# Designing a nanobody against a DUF3168 protein

The target is a DUF3168 domain-containing protein from Sphingomonadaceae.

Target sequence: MSGADVVTGSDIIGALLRGYEPLTRFVPSDRIKAGRLGTTPLPALVITMISSVDRQTLKRGRMVRRTDRISVTVRAESHRDRKFAIRLIRLACADRTGRIAGAERVSVLTAGKGPEVDGPADSFEQAQDFKVSFDEPAF

Starting nanobody, numbered sequentially: QVQLVESGGGLVQPRGSLRLSCAASGFTDDDYLISWYRQAPGKEREMVSTIFGGGSVKNYSDSVKGRFTISRDNAKNTVYLHMNSLKPEDTAVYYCNAADPYNFPWGQGTQVTVSS

Folding the sequences together gives this model.
Amino acid sequence: MSGADVVTGSDIIGALLRGYEPLTRFVPSDRIKAGRLGTTPLPALVITMISSVDRQTLKRGRMVRRTDRISVTVRAESHRDRKFAIRLIRLACADRTGRIAGAERVSVLTAGKGPEVDGPADSFEQAQDFKVSFDEPAF
Amino acid sequence: QVQLVESGGGLVQPRGSLRLSCAASGFTDDDYLISWYRQAPGKEREMVSTIFGGGSVKNYSDSVKGRFTISRDNAKNTVYLHMNSLKPEDTAVYYCNAADPYNFPWGQGTQVTVSS
Repeated sequence: MSGADVVTGSDIIGALLRGYEPLTRFVPSDRIKAGRLGTTPLPALVITMISSVDRQTLKRGRMVRRTDRISVTVRAESHRDRKFAIRLIRLACADRTGRIAGAERVSVLTAGKGPEVDGPADSFEQAQDFKVSFDEPAF
Repeated sequence: QVQLVESGGGLVQPRGSLRLSCAASGFTDDDYLISWYRQAPGKEREMVSTIFGGGSVKNYSDSVKGRFTISRDNAKNTVYLHMNSLKPEDTAVYYCNAADPYNFPWGQGTQVTVSS
């Protein structure tokens, strides 16, 4: 079930984050998780799909333009680390275009930041959202 | 303008110690990430250790954990790599470099040779 599986916005964001060396020097790749963080050492990131929407065209070829809203949540030990991580996440992902993670005509736009909130054990959390658009073959 | 200069390399015997220096100048704030890399003959450059400008984050590659320590002297704007328990496989040219937004070209580095 792997080789031809559908690429998601989470896969695209994950590839961009793990492929950006300045970020992975600050947040090692094994601290960039899907779904939840658990007891991952800080600073750490979690990638969450918020929603997925697609638009079909009625013209030639069955292509679907898919847009996923993806949230990247930082958990860090300080306000300064949280701020720096958010900056690196944006540098890694914002305004990226082209073929990414096997998906075609990718377009990544920022879609707002969540509030700065307290996390477990006095940690500092914030989310950076993205809208990830790409072409997906309609079946 | 921003500059990073490596120094402190040399010839040392196995199980010996050495301290490398990365002198930084021209940064307009202290929110920068400095990493040490090394490149042995015939091998790809690899990350060794990283420190965030405030010193709150320090990372090490598995090959150097427990033997190398990264530190920063803010008064001198200098990052140090303290290398202990050196092994022949630590022989390489060592480079320091900064993360974005300070995407520096690689310098000449400093040679470390561990040989009996």

All structures and binding outcomes here are computed, not measured.

## Design 1

Problem: The binder's Leu33 (CDR1) rests against target Arg25, Phe26 and Phe84, and its Ala99 (CDR3) against Pro22. Is p.Leu33Asp + p.Ala99Ile predicted to make a weaker or stronger partner?

Solution: Much weaker, with no reliable placement on the target. Burying a charge beside two phenylalanines is probably costly, though the mutations are not separated.

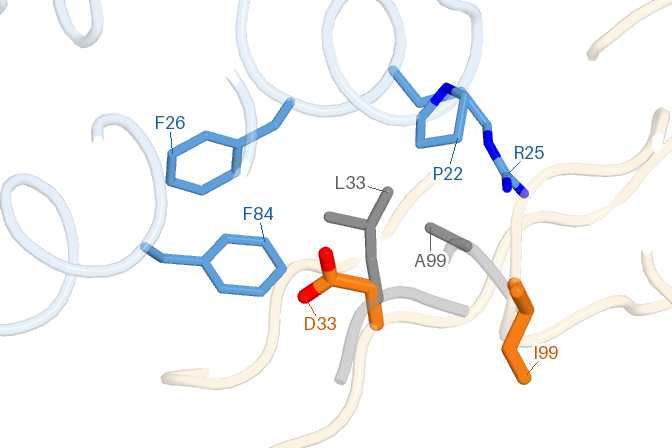
Mutations p.Leu33Asp + p.Ala99Ile, overlaid on the earlier pose near target Pro22, Arg25, Phe26 and Phe84, with old side chains gray, new ones orange and target residues blue. Only one of the repeated predictions is pictured each time, with dashes for its possible hydrogen bonds; the description keeps to bonds found in a majority of the models.

## Design 2

Problem: The binder's Phe52 (CDR2) lies against target Phe26, Arg80 and Phe84, and Ala99 meets target Pro22. Should we expect better or worse binding from p.Phe52Ile + p.Ala99Gln?

Solution: Far worse; no convincing complex emerges. Losing the aromatic ring may be responsible, but Gln99 could contribute.

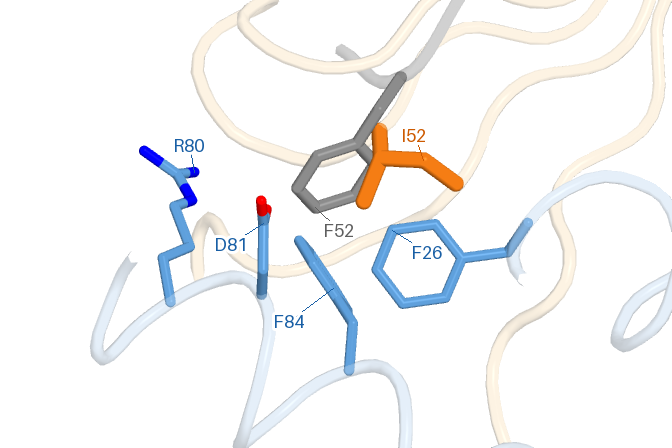
Mutation p.Phe52Ile with target Phe26, Arg80, Asp81 and Phe84.

## Design 3

Problem: Is predicted binding lost with p.Phe52Leu alone, which replaces that same ring beside target Phe26, Arg80 and Phe84?

Solution: Yes, it declines steeply, and the pose becomes uncertain. Leucine is hydrophobic too, so this site probably needs a broad, flat ring.

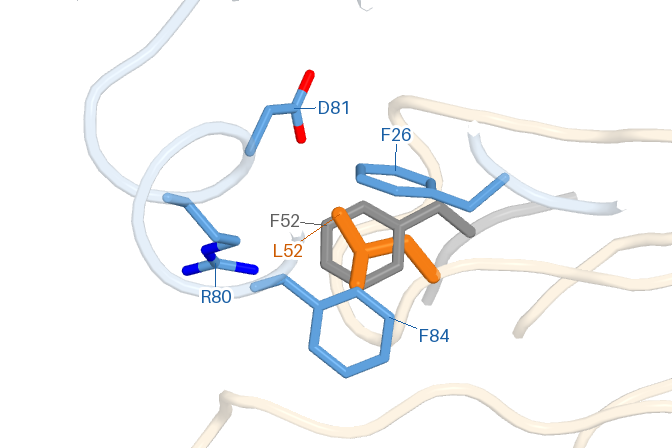
Mutation p.Phe52Leu with target Phe26, Arg80, Asp81 and Phe84.

## Design 4

Problem: The binder's Ser56 (CDR2) hydrogen-bonds to target Asp81. Assume p.Ser56Ile is introduced. Is binding predicted to drop?

Solution: Yes, sharply, leaving no dependable pose. Isoleucine has no hydroxyl to offer the carboxylate and may crowd it as well.

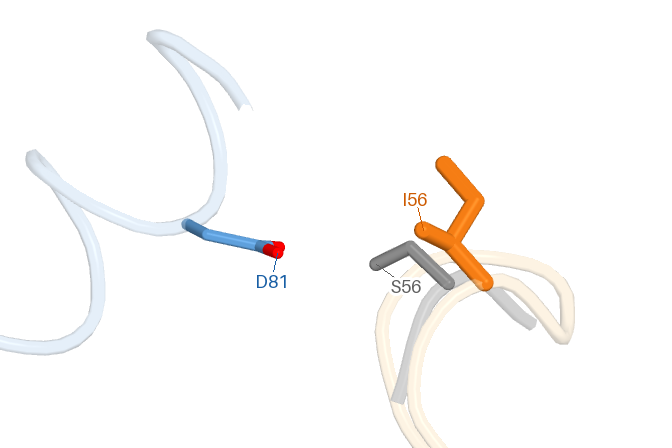
Mutation p.Ser56Ile, overlaid on the earlier pose beside target Asp81.

## Design 5

Problem: In the binder's CDR3, Ala99 touches target Pro22, while Pro101 has no stable contact. Is p.Ala99Ile + p.Pro101Leu a weaker or stronger partner in the model?

Solution: Apparently neither. Ile99 still meets Pro22, and Leu101 reaches target Phe84, Arg87 and Leu88. Binder Phe104 replaces Asp100 against Pro22. The extra packing brings no clear gain, so the starting design stays. Tolerance of Ile99 here points to Asp33 as the trouble in Design 1.

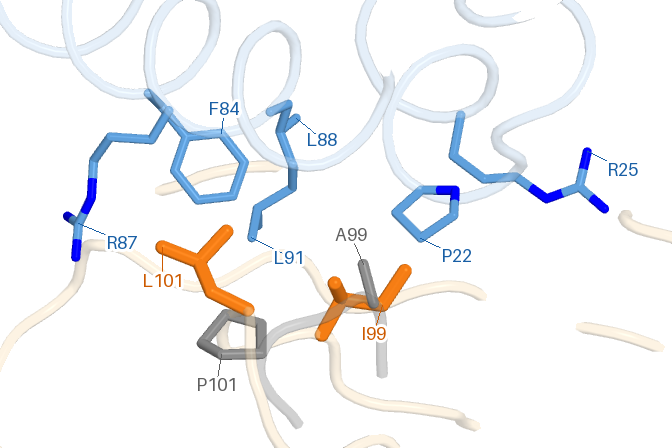
Mutations p.Ala99Ile + p.Pro101Leu with target Pro22, Phe84, Arg87 and Leu88.

## Design 6

Problem: The binder's Asp31 (CDR1) forms a salt bridge with target Arg80, and Phe52 touches target Phe26, Arg80 and Phe84. Would p.Asp31Trp + p.Phe52Val be expected to bind better or worse?

Solution: Much worse, with no settled binding position. Removing the ring at 52 may suffice to explain this, so the effect of Trp31 is unknown.

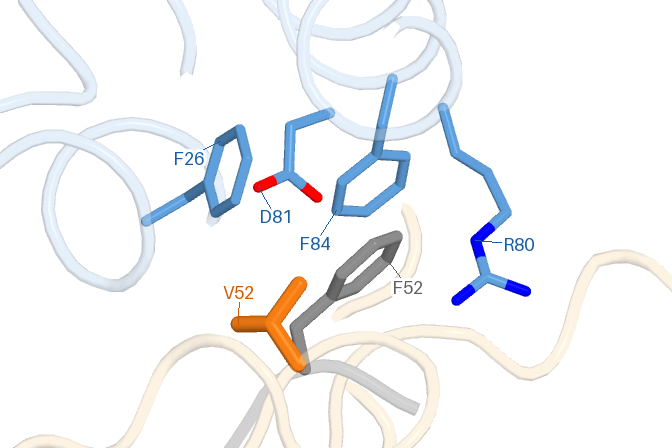
Mutation p.Phe52Val with target Phe26, Arg80, Asp81 and Phe84.

## Design 7

Problem: The binder's Pro101 makes no lasting contact with the target. Is modelled binding lost with p.Pro101Phe?

Solution: No, it improves. Phe101 lies against target Arg87, Leu88 and Leu91, although binder Asp100 no longer leans on Pro22. The ring probably helps by covering nonpolar helix surface that proline leaves unused. This becomes the best design so far.

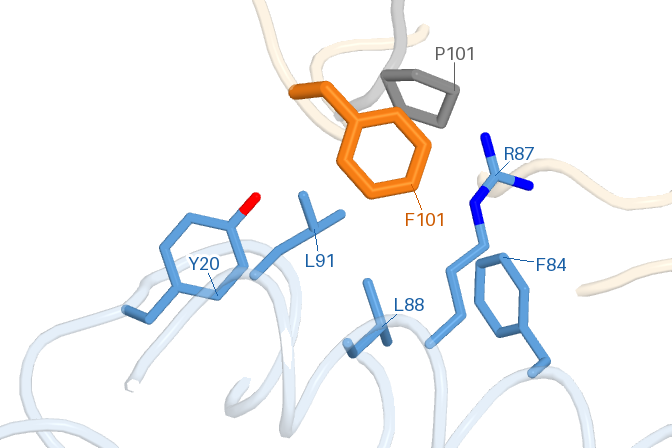
Mutation p.Pro101Phe with target Phe84, Arg87, Leu88 and Leu91.

## Design 8

Problem: The binder's Asp31 pairs with target Arg80, while Tyr102 (CDR3) has no regular partner. If p.Asp31Gln + p.Tyr102Trp is added, is binding predicted to drop?

Solution: No, it stays about level. Gln31 only grazes target Arg80, Phe84 and Arg87, Trp102 finds no partner, and binder Val57 now touches target Asp81. This salt bridge seems dispensable, but neither mutation is kept.

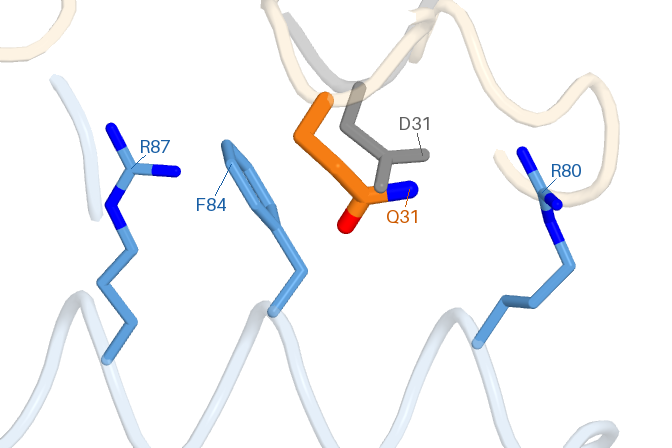
Mutation p.Asp31Gln with target Arg80, Phe84 and Arg87.

## Design 9

Problem: The binder's Ser35 (CDR1) hydrogen-bonds to and rests on target Arg25, and Val57 (CDR2) touches target Phe26 and Pro43. Does p.Ser35Gln + p.Val57Met give a weaker or stronger predicted partner?

Solution: Far weaker than the best design so far, and its placement is unreliable. Both side chains grow longer, and either might overfill its space.

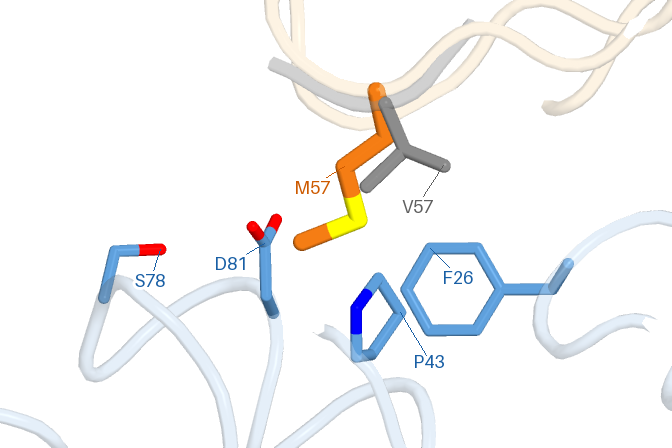
Mutation p.Val57Met, overlaid on the earlier pose near target Phe26, Pro43 and Asp81.

## Design 10

Problem: The binder's Asp30 (CDR1) holds target Arg80 through a salt bridge and a backbone hydrogen bond. Should p.Asp30Ser bind better or worse, by prediction?

Solution: Neither; it is about the same, and is not adopted. Ser30 keeps the backbone bond and adds its own hydrogen bond to Arg80, so a small polar group seems sufficient. Elsewhere, binder Asn97 bonds to target Arg25 and Phe104 meets target Pro22.

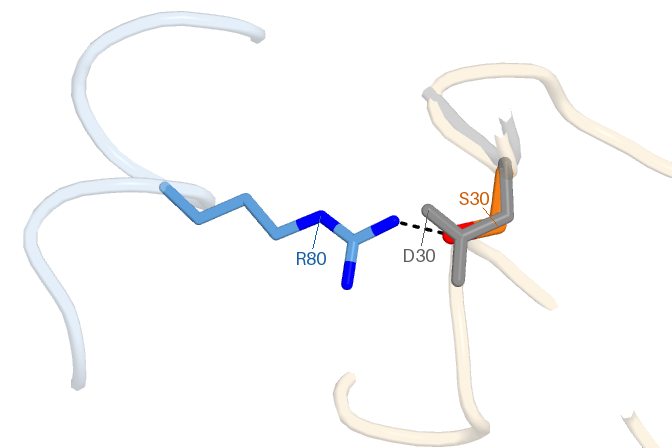
Mutation p.Asp30Ser with target Arg80.

## Design 11

Problem: The binder's Phe52 sits against target Phe26, Arg80 and Phe84, and Ser56 bonds to target Asp81. Is computed binding lost with p.Phe52Tyr + p.Ser56Thr?

Solution: No, it strengthens. Tyr52 contacts Phe26, Asp81 and Phe84, while Thr56 bonds to Asp81 through both side chain and backbone. Binder Asp31 also gains contact with Phe84, and Val57 with Asp81. Keeping the ring and hydroxyl while refining their fit probably helps, though neither mutation can claim the credit alone. Both join Phe101 in the best design so far.

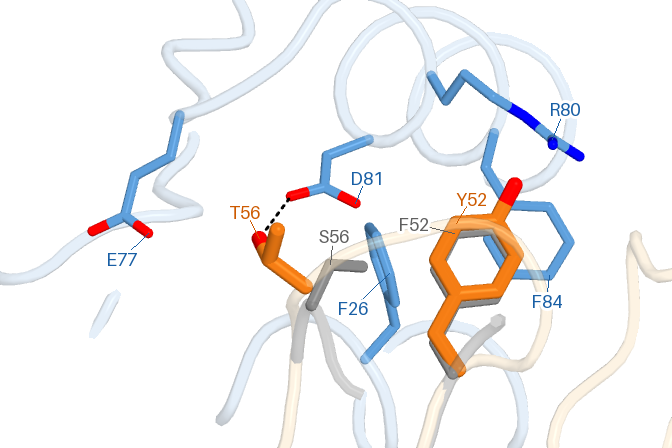
Mutations p.Phe52Tyr + p.Ser56Thr with target Phe26, Arg80, Asp81 and Phe84.

## Design 12

Problem: The binder's Asp30 pairs with target Arg80. Its Asn59 (CDR2) bonds to the backbone of target Arg25 and Phe26 and touches Pro28. With p.Asp30Tyr + p.Asn59Lys, is binding predicted to drop?

Solution: Yes, greatly. Tyr30 hardly reaches Arg80, Lys59 bonds to the backbone of target Thr24 instead, and binder Val57 leaves target Asp81. Two polar anchors are disturbed together, and either could explain the fall.

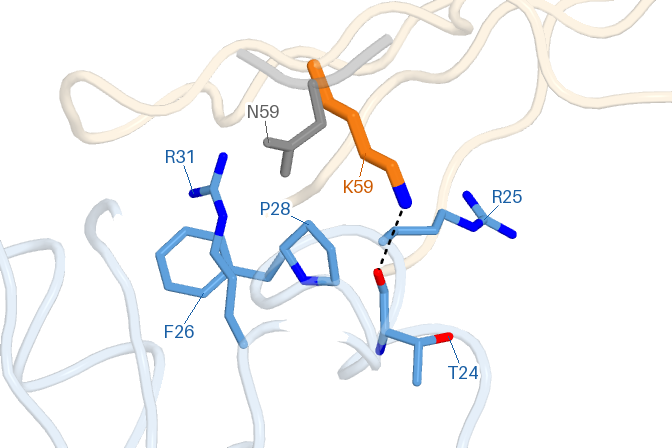
Mutation p.Asn59Lys with target Thr24, Arg25, Phe26 and Pro28.

## Design 13

Problem: The binder's Val57 nestles against target Phe26, Pro43 and Asp81. Is p.Val57Thr expected to be a weaker or stronger partner?

Solution: Apparently neither, so valine stays. The similarly shaped Thr57 keeps Phe26 and Pro43 and hydrogen-bonds to Asp81, while binder Leu33 loses a contact with target Pro22. The new bond may merely repay the cost of taking a hydroxyl out of water.

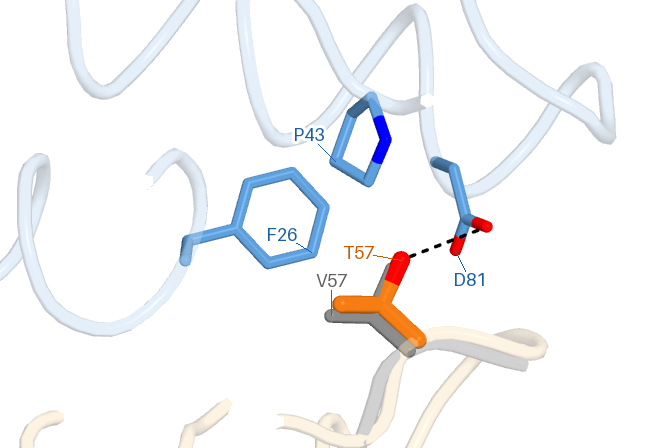
Mutation p.Val57Thr with target Phe26, Pro43 and Asp81.

## Design 14

Problem: Starting again from binder Val57, beside target Phe26, Pro43 and Asp81, would p.Val57Gln bind better or worse in the model?

Solution: Worse. Gln57 still touches Phe26 and Pro43, but neighboring binder Thr56 loses its hydrogen bonds to Asp81. The longer side chain probably nudges the loop out of position.

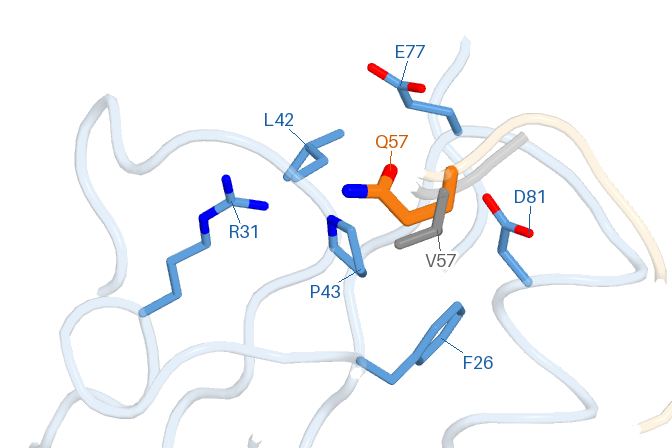
Mutation p.Val57Gln with target Phe26, Pro43, Glu77 and Asp81.

## Design 15

Problem: The binder's Leu33 is surrounded by target Pro22, Arg25, Phe26 and Phe84. Is predicted binding lost with p.Leu33Gln?

Solution: Yes, it falls steeply, and no trustworthy pose remains. Even an uncharged polar group seems unsuited to this largely hydrophobic patch.

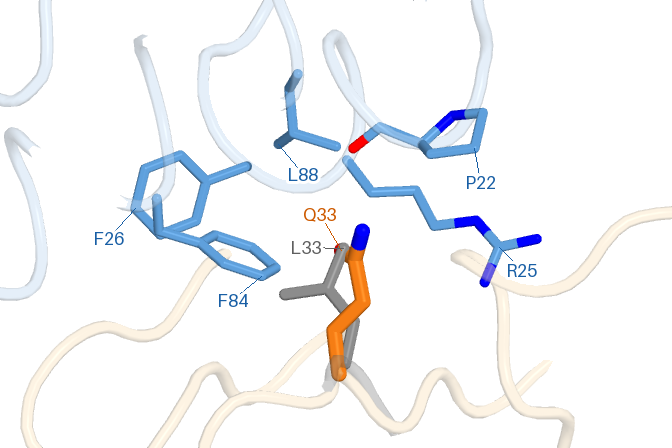
Mutation p.Leu33Gln, overlaid on the earlier pose near target Pro22, Arg25, Phe26 and Phe84.

## Design 16

Problem: The binder's Gly53 (CDR2) has no consistent target contact, and Val57 meets target Phe26, Pro43 and Asp81. Assume p.Gly53Met + p.Val57Thr is introduced. Is binding predicted to drop?

Solution: No, it is predicted to rise. Thr57 keeps its Phe26 and Pro43 contacts and bonds to Asp81 through side chain and backbone. Binder Tyr52 gains a hydrogen bond to target Arg80, and Thr56 to target Glu77, while Leu33 leaves target Pro22. Thr57 alone makes little difference, so Met53 or the combination seems responsible. Met53 has no stable contact itself and may act by shaping the loop. Both mutations enter the best design so far.

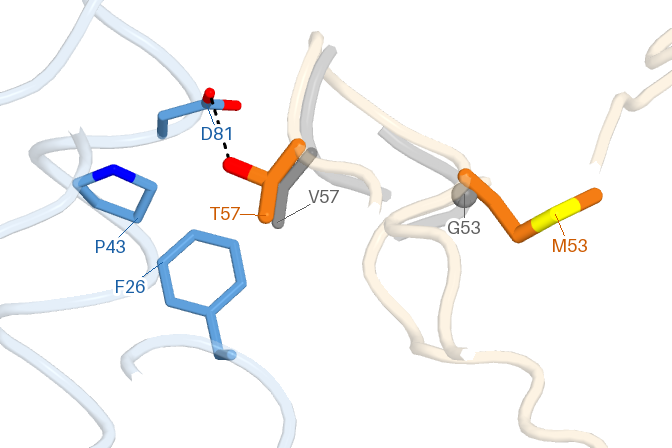
Mutations p.Gly53Met + p.Val57Thr with target Phe26, Pro43 and Asp81.

## Design 17

Problem: In the binder's CDR3, Ala99 now just brushes target Arg25, and Phe104 rests on target Pro22. Is p.Ala99Lys + p.Phe104Asn a weaker or stronger predicted partner?

Solution: Apparently neither, and the pair is left out. Lys99 takes over Pro22, while Asn104 only skims Arg25. Lysine's hydrocarbon stem may stand in for the lost ring.

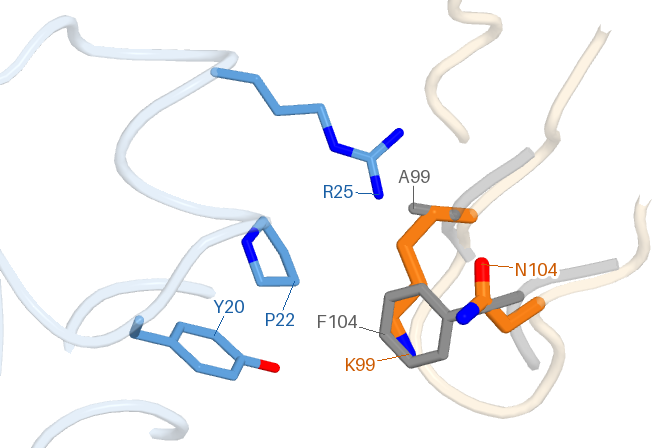
Mutations p.Ala99Lys + p.Phe104Asn with target Tyr20, Pro22 and Arg25.

## Design 18

Problem: The binder's Leu33 contacts target Arg25, Phe26 and Phe84, and Phe101 covers target Phe84, Arg87, Leu88 and Leu91. Should we expect better or worse binding from p.Leu33Met + p.Phe101Glu?

Solution: Neither; it is about the same, and the pair is not kept. Met33 lies against target Pro22, Phe26 and Phe84, apparently preserving the hydrophobic fit. Glu101 retains only Leu91, while binder Asp31 gains a backbone hydrogen bond to Arg87. The contacts do not fully explain why losing the ring costs so little.

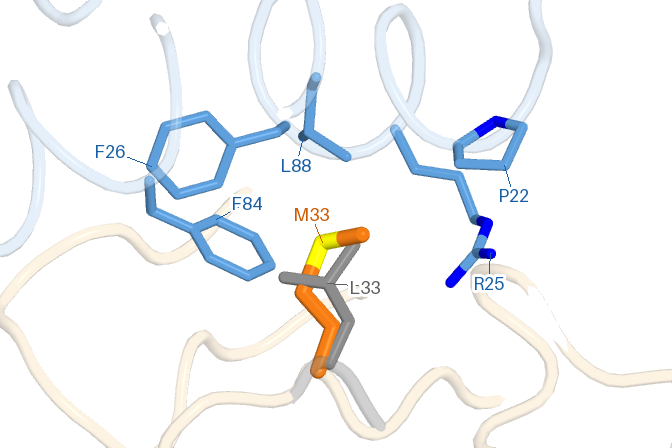
Mutation p.Leu33Met with target Pro22, Arg25, Phe26 and Phe84.

## What this target wants

The best overall is Design 16, carrying p.Phe52Tyr + p.Gly53Met + p.Ser56Thr + p.Val57Thr + p.Pro101Phe. It has a confidently modelled interface and is predicted to bind far better than the start.

Its sequence: QVQLVESGGGLVQPRGSLRLSCAASGFTDDDYLISWYRQAPGKEREMVSTIYMGGTTKNYSDSVKGRFTISRDNAKNTVYLHMNSLKPEDTAVYYCNAADFYNFPWGQGTQVTVSS

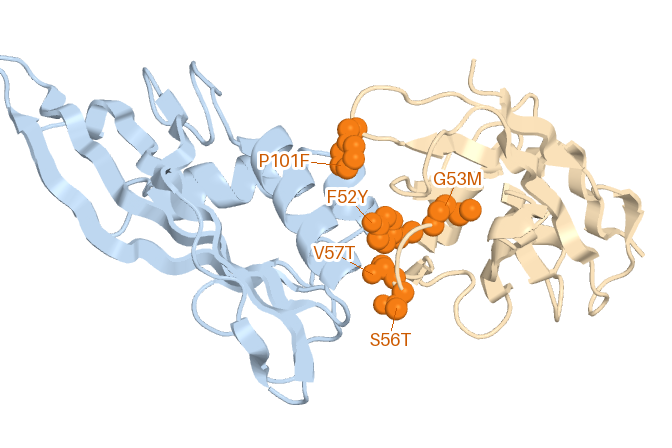
The whole final complex, with the target pale blue, the binder pale orange and side chains that differ from the start as orange spheres.

The predictions favor a hydrophobic center against target Phe26 and Phe84, with an aromatic ring at binder position 52 and leucine, or perhaps methionine, at 33. Beside it, target Asp81 suits a small hydroxyl side chain at binder 56 and compact valine or threonine at 57. Methionine at 53 helps alongside Thr57, probably indirectly.

Phenylalanine at binder 101 usefully extends the interface toward target Leu88 and Leu91, though it appears replaceable in combination with Met33. Binder Ser35, Tyr37 and Asn97 hydrogen-bond to target Arg25, and Asn59 to the nearby backbone. These are sensible to retain, although none is tested alone. Binder positions 30 and 31 accept some neutral polar replacements, and 99, 102 and 104 seem tolerant.

The predictions argue against aliphatic replacements at binder 52, polar or charged groups at 33, a bulky nonpolar group at 56 and long side chains at 57.